The target is a bacterial carrier domain-containing protein.

Target sequence: MDKNQINYIVINVIQEYCATNGLVIKDLDKDTPLIGSARILDSMGLVNIVVDIETAFLDEDIEISLTSETAMSGRISPFRTIGSLCNFIARQLGLEE

Starting minibinder sequence: SRRERRRRIRRLELLLRKVPVFLKILYNDIMNEIIDVWEETGSLEAYKEAKKEAEKRWKKILKEAEELVKKTEKLLKEEQ

The two are predicted to dock like this:
């Protein structure tokens, strides 16, 4: 598992959620906000994609947690953008420090 | 199928488990935005306005979370 695969999985989950829920979101990229006033999804959408991302990694036999104490206690939220979320996953898997 | 139903139930149970965690994450995000306004401006008026907007956002988040919980619980009953 490398960073390109992580990015693909995360973006794919978000795209599928949007399609299923009739949301039209233009180009998703690393700078797309997931929390804050400019976020692309409501709180329901965010919770759903987190569950679906964790499930998608588990389907690859990789267990991750996006809601661990580390995610909640950090000074910088991993949910700021798609990029910060992908970096958090990569760090959890030992791909970056 | 029975396996597919079990996967749907597990997903719904996980959603319910995640709601309180996400409420904490979103609350902390809102509080940090208010603190940033104070630290960047030193303005009591800007701080009060940010706090007022944060209260509106928090009420909306709580309503959305309540709706998600109710919908998820209804779907769980329907699967059983």
């Amino acid at each position: 598992m490398d960073k390109n695969q992580i990015n693909y999985i995360v973006i794919n989950v978000i795209q599928e959620y949007c399609a299923t829920n009739g949301l039209v979101i233009k180009d998703l990229d690393k700078d797309t906000p997931l929390i804050g006033s400019a976020r692309i999804l409501d709180s329901m959408g965010l919770v759903n994609i987190v569950v679906d991302i964790e499930t998608a990694f588990l389907d690859e036999d990789i267990e991750i947690s996006l809601t661990s104490e580390t995610a909640m206690s950090g000074r910088i939220s991993p949910f700021r953008t798609i990029g910060s979320l992908c970096n958090f996953i990569a760090r959890q898997l030992g791909l970056e420090e | 199928s029975r396996r597919e139903r079990r996967r749907r139930i597990r997903r719904l149970e996980l959603l319910l488990r995640k709601v309180p965690v996400f409420l904490k994450i979103l609350y902390n995000d809102i509080m940090n935005e208010i603190i940033d306004v104070w630290e960047e401006t030193g303005s009591l008026e800007a701080y009060k306005e940010a706090k007022k907007e944060a209260e509106k956002r928090w009420k909306k988040i709580l309503k959305e979370a309540e709706e998600l919980v109710k919908k998820t619980e209804k779907l769980l009953k329907e699967e059983q």

Every structure here is predicted, and every binding outcome is inferred from those predictions rather than measured.

Our first design is R11->N + I25->S, both on the binder's first helix. R11 makes a salt bridge with target D52 and a hydrogen bond to N48, while I25 rests against target M72 and F79. The pair is predicted to weaken binding greatly, so the starting design remains the parent sequence, the best so far and the one we mutate next. N11 bonds to target T55 instead, and S25 only grazes M72. Losing either the charge pair or the hydrophobic contact could explain the drop.

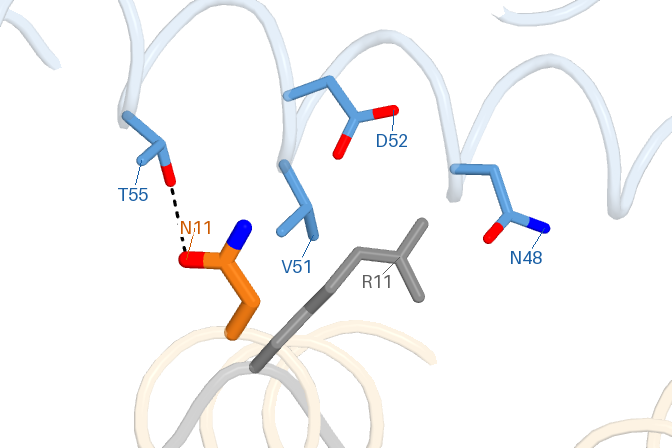
R11->N is shown with target N48, V51, D52 and T55, with the old side chain in gray, the new one in orange and target residues in blue. Each close-up shows one of several predicted models, with close polar atoms joined by dashes; the discussion ignores those that don't recur across predictions.

Next comes V21->D + L68->F. V21, on the first helix, touches target T67 and M72, and L68, on the second, touches target M44. This combination is predicted to be advantageous and becomes the parent sequence. D21 keeps the valine's partners, while F68 reaches target V47 as well as M44. The larger ring may cover that hydrophobic surface better, but we cannot credit either mutation alone.

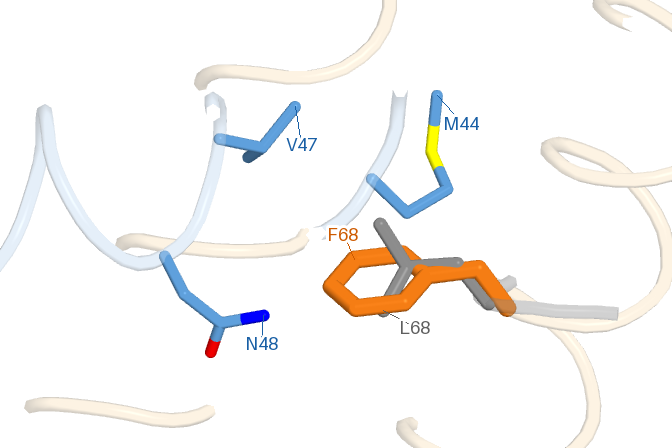
L68->F is shown with target M44, V47 and N48.

Now take I35->E, further along the first helix, where the binder's I35 only brushes target R75. The mutation is predicted to be tolerated, with no real gain, and we keep the parent sequence. E35 finds no lasting partner, and binder D21 loses touch with target M72. A glutamate near an arginine might suggest a salt bridge, but this position seems too peripheral to hold one.

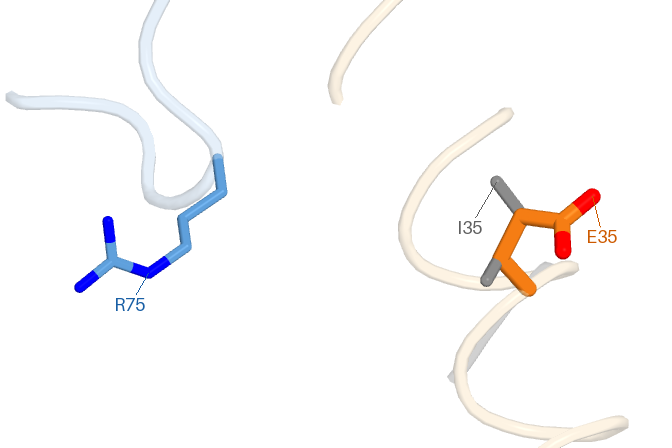
Binder mutation I35->E is shown beside target R75.

On the second helix, R57->V replaces an arginine that sits close to another positive charge, target R39. Predicted binding is essentially unchanged, and the mutation is not carried forward. The valine removes that pairing and makes no stable contact of its own. Perhaps the repulsion costs little because flexible, exposed charges are screened by water.

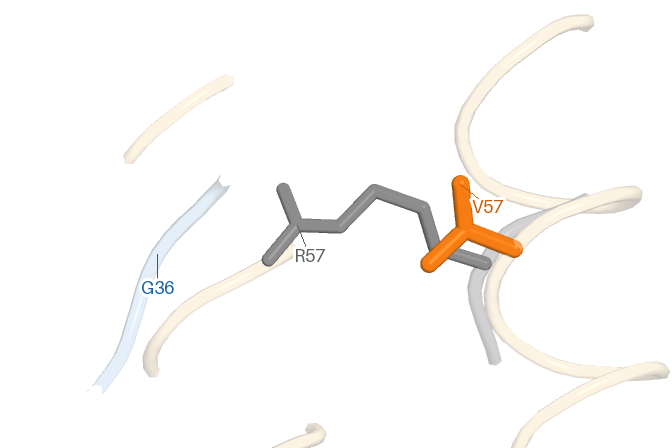
R57->V is shown near target G36.

With R11->Q, we change only the arginine that bonds to target N48 and pairs with D52. This is predicted to be severely damaging, so R11 stays. Glutamine still hydrogen-bonds to D52, but the salt bridge and the bond to N48 are gone. The likely lesson is that a neutral hydrogen bond is a poor substitute for a positive charge beside this aspartate.

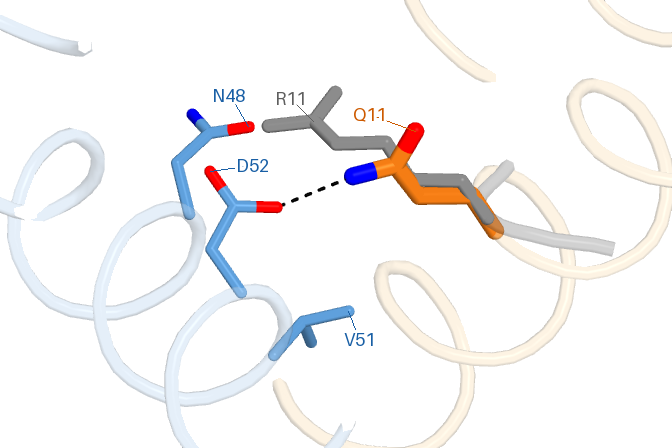
R11->Q is shown with target N48, V51 and D52.

Consider L26->F, on the first helix. In the parent sequence, this leucine makes only glancing contact with target I35 and S43. The mutation is predicted to strengthen binding, and we carry it forward. F26 settles against both residues and reaches target L46, although binder I25 loses target T67 and binder F68 loses target V47. The ring probably fills space that leucine leaves open.

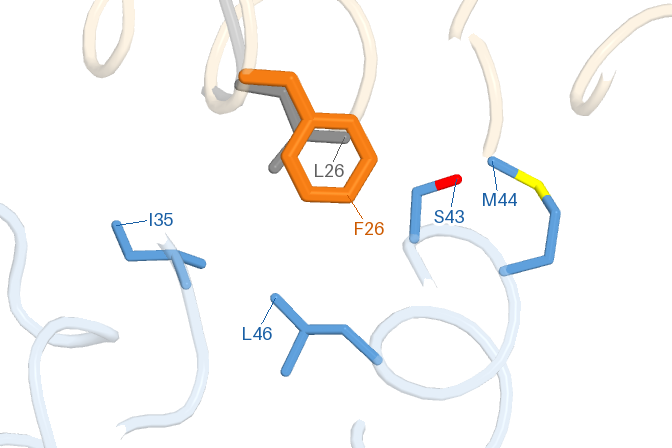
L26->F is shown with target I35, S43, M44 and L46.

We return to I35->E, now with F26 in place and the binder's isoleucine still skimming target R75. Again it is predicted to be tolerated without benefit, and the parent sequence stands. E35 only skims R75 too, while binder I61 picks up contact with target S43. Similar results in two backgrounds suggest that this position contributes little.

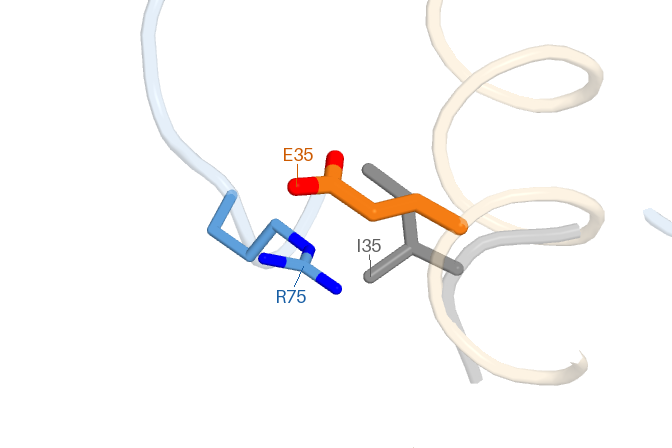
Binder mutation I35->E is shown with target R75.

What about F26->K, which replaces the ring lying against target I35, S43 and L46? It is predicted to weaken binding, so we retain F26. Lysine hardly reaches target I35 and S43, and binder F22 loses target V50, T67 and F79, despite some gains by other residues. A slender, charged side chain seems a poor match for this largely nonpolar patch.

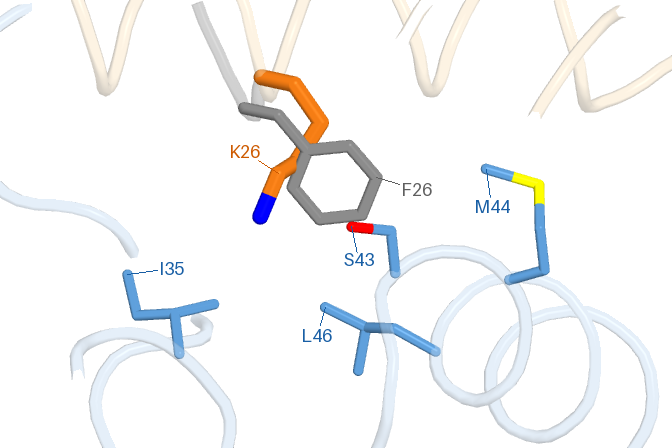
F26->K is shown with target I35, S43, M44 and L46.

Here is I25->S on its own, changing the isoleucine that meets target M72 and F79. The design is predicted to be damaging and is set aside. Serine keeps just a trace of contact with M72, while binder D29 loses target I35 and binder E64 loses its hydrogen bond to target S43. Serine is probably too small and polar to cover the methionine and phenylalanine.

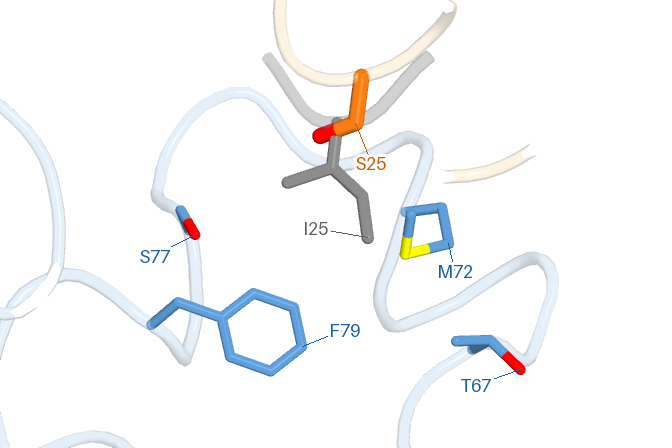
I25->S is shown with target T67, M72, S77 and F79.

F22->M takes us to the middle of the interface, where the binder's ring touches target L46, V47, V50, T67 and F79. The mutation is predicted to be advantageous, giving us a new parent sequence. Methionine keeps all those partners except F79. Binder K18 now lies against target V47 and V50, and F26 also reaches V47, though binder E64 loses its bond to target S43. A flexible hydrophobic chain may let its neighbors settle more closely than a rigid ring does.

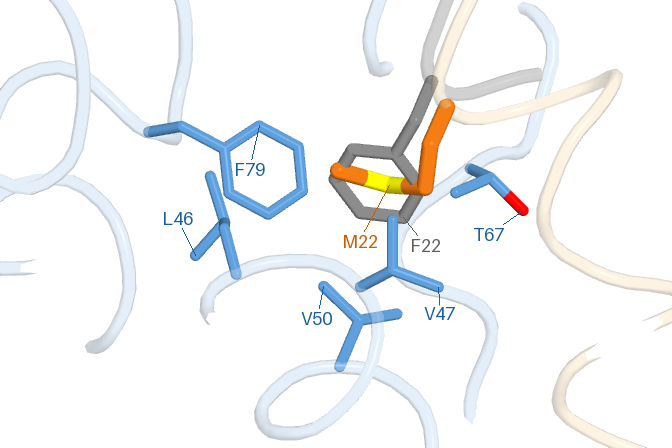
F22->M is shown with target L46, V47, V50, T67 and F79.

Further along the first helix, E33->N changes a glutamate that just grazes target G36, in a loop. Predicted binding stays about level, and we keep E33. The asparagine has no persistent contact, which suggests that neither the charge nor the light touch matters much here.

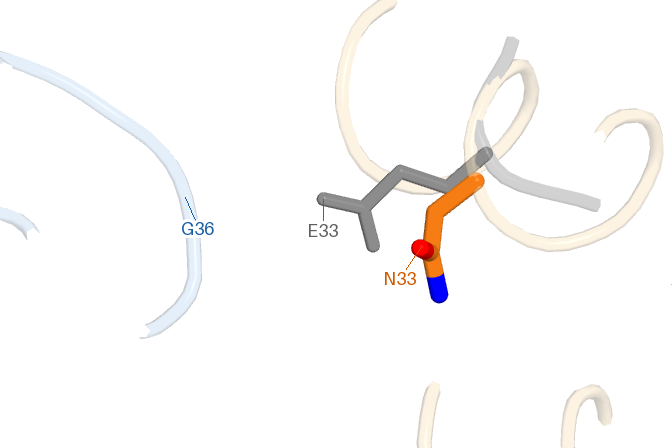
E33->N is shown beside target G36.

The next design is R11->Y + A65->E. R11 engages target N48 and D52, and A65, on the second helix, sits against target M44. Together the mutations are predicted to weaken binding, and neither is kept. Y11 hydrogen-bonds to both of arginine's partners and touches target V51, while E65 stays against M44. However, the salt bridge to D52 is gone, as is the one between binder R7 and target D59. The cost could come from those lost charge pairs, from placing a carboxylate against methionine, or from both.

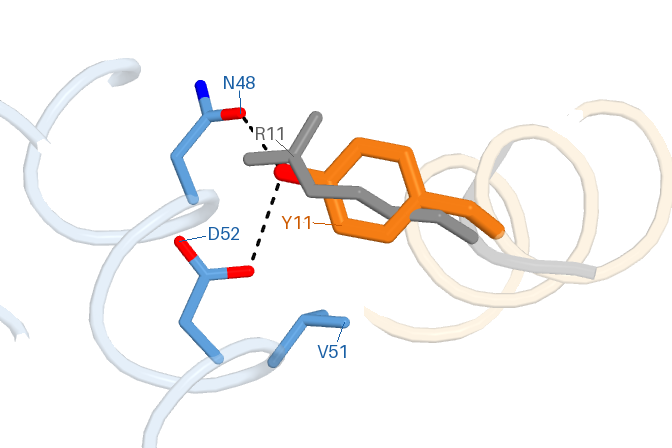
R11->Y is shown with target N48, V51 and D52.

In D29->Y, we swap a first-helix aspartate that leans on target I35. The tyrosine is predicted to be tolerated but no better, so the parent sequence is unchanged. Y29 touches target I35 and G36, and binder F26 also gains contact with that isoleucine. The contacts do not explain why this extra coverage brings no benefit.

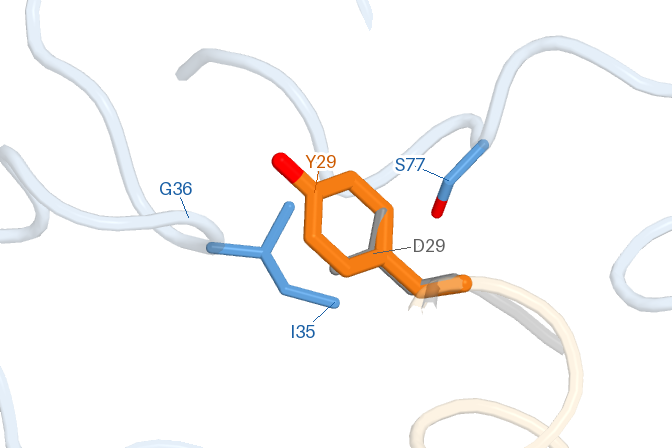
D29->Y is shown with target I35, G36 and S77.

R11->G + I25->Q revisits the arginine facing target N48 and D52 and the isoleucine facing target M72 and F79. This pair is predicted to be damaging, and we leave it behind. Glycine has no side chain to reach the target, whereas Q25 keeps both of isoleucine's partners. Binder M22 gains target F79, and binder D29 bonds to target S77. The missing arginine is a plausible cause, but the polar glutamine may contribute too.

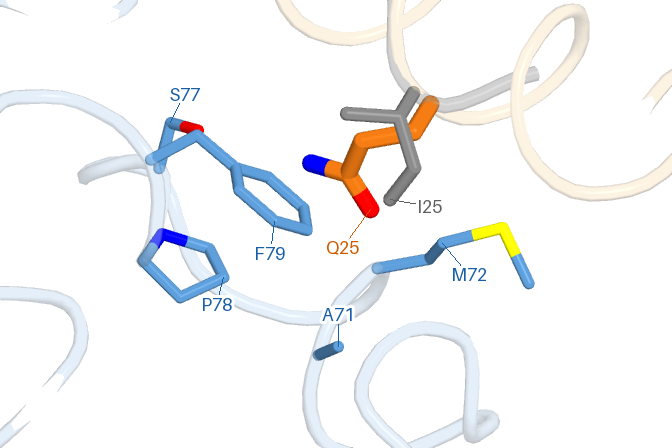
I25->Q is shown with target A71, M72, S77, P78 and F79.

Now E33->H puts a histidine where the glutamate lightly touches target G36. It is predicted to be tolerated, with binding much as before, and is not adopted. Like asparagine, histidine makes no lasting contact, consistent with a position on the fringe of the interface.

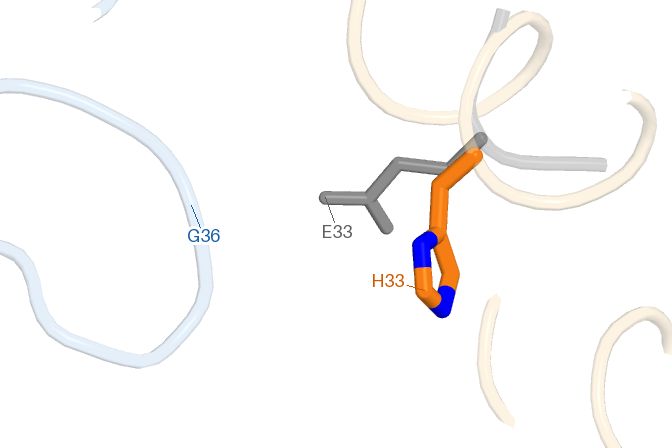
E33->H is shown beside target G36.

M22->F + F68->L restores the starting residues at both positions. M22 contacts target L46, V47, V50 and T67, and F68 contacts target M44. The design is predicted to weaken binding sharply, so the parent sequence holds. F22 keeps methionine's partners and adds target F79, and L68 still meets M44, but binder K18 loses target V47 and V50. That fits the idea that a ring at position 22 hinders its neighbors. The size of the drop hints that F68 matters too, although its effect is not isolated.

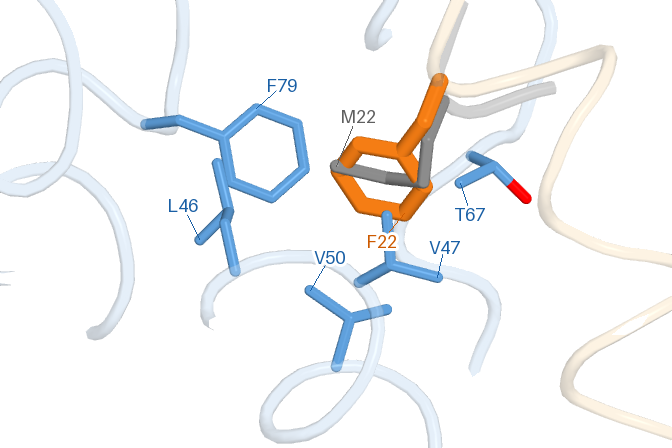
M22->F is shown with target L46, V47, V50, T67 and F79.

Turn to L15->N + A65->V. L15, on the first helix, lies across target V47, N48 and V51, and A65 adjoins target M44. These mutations are predicted to be damaging and are not retained. N15 hydrogen-bonds to N48 but gives up the leucine's hydrophobic contacts, and V65 has no stable partner. Binder R11 also loses its bond to N48, while K18 and M22 lose target V47 and T67, respectively. Lost nonpolar contact probably matters, though we cannot divide the cost between the mutations.

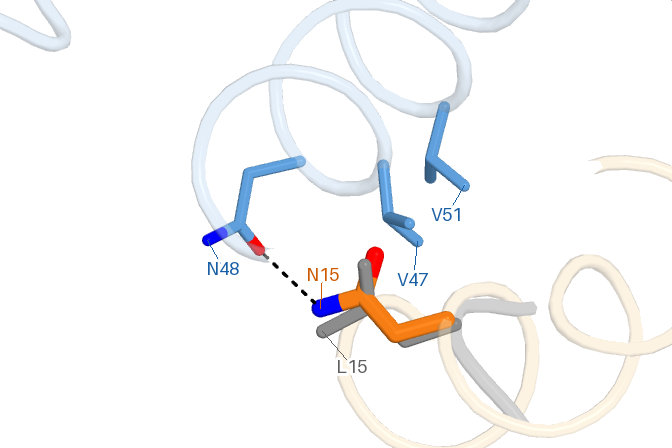
L15->N is shown with target V47, N48 and V51.

The best design overall is therefore V21->D + F22->M + L26->F + L68->F. It is predicted to bind far more strongly than the starting design, and its interface is modelled with confidence.

Its sequence is: SRRERRRRIRRLELLLRKVPDMLKIFYNDIMNEIIDVWEETGSLEAYKEAKKEAEKRWKKILKEAEEFVKKTEKLLKEEQ

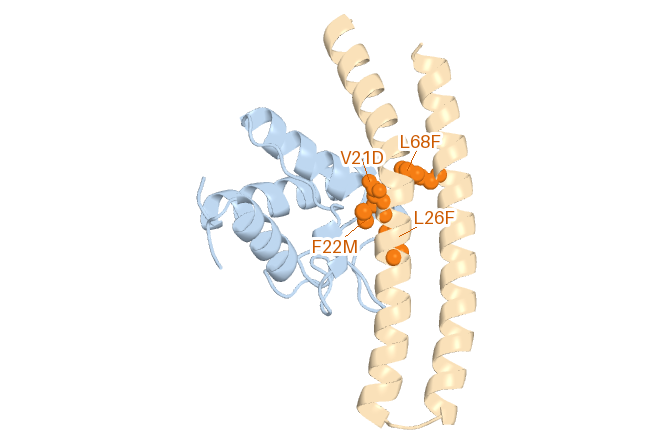
The whole final complex is shown with the target in pale blue, the binder in pale orange and the side chains that differ from the start as orange spheres.

So what does this target want from a binder? The predictions favor a hydrophobic stripe along the first helix: L14 and L15 against target V51, a flexible methionine at 22 against target L46, V47 and V50, isoleucine at 25 against target M72 and F79, and phenylalanine at 26 by target S43 and L46. Fit appears to count for more than bulk, since a ring is favored at 26 while methionine does better at 22. On the second helix, A65 and F68 cover target M44, though the gain with F68 comes together with D21.

Beside that stripe, the predictions favor positive charges facing the target's acidic residues. The clearest case is R11, which pairs with target D52 and bonds to N48. Binder R7 and K18 form salt bridges with target D59 and E54, but neither is varied here. The changes tried at binder positions 29, 33, 35 and 57 make little predicted difference. What the predictions disfavor is a neutral residue at 11, serine at 25, lysine at 26 and, less certainly, a polar residue at 15 or a larger one at 65.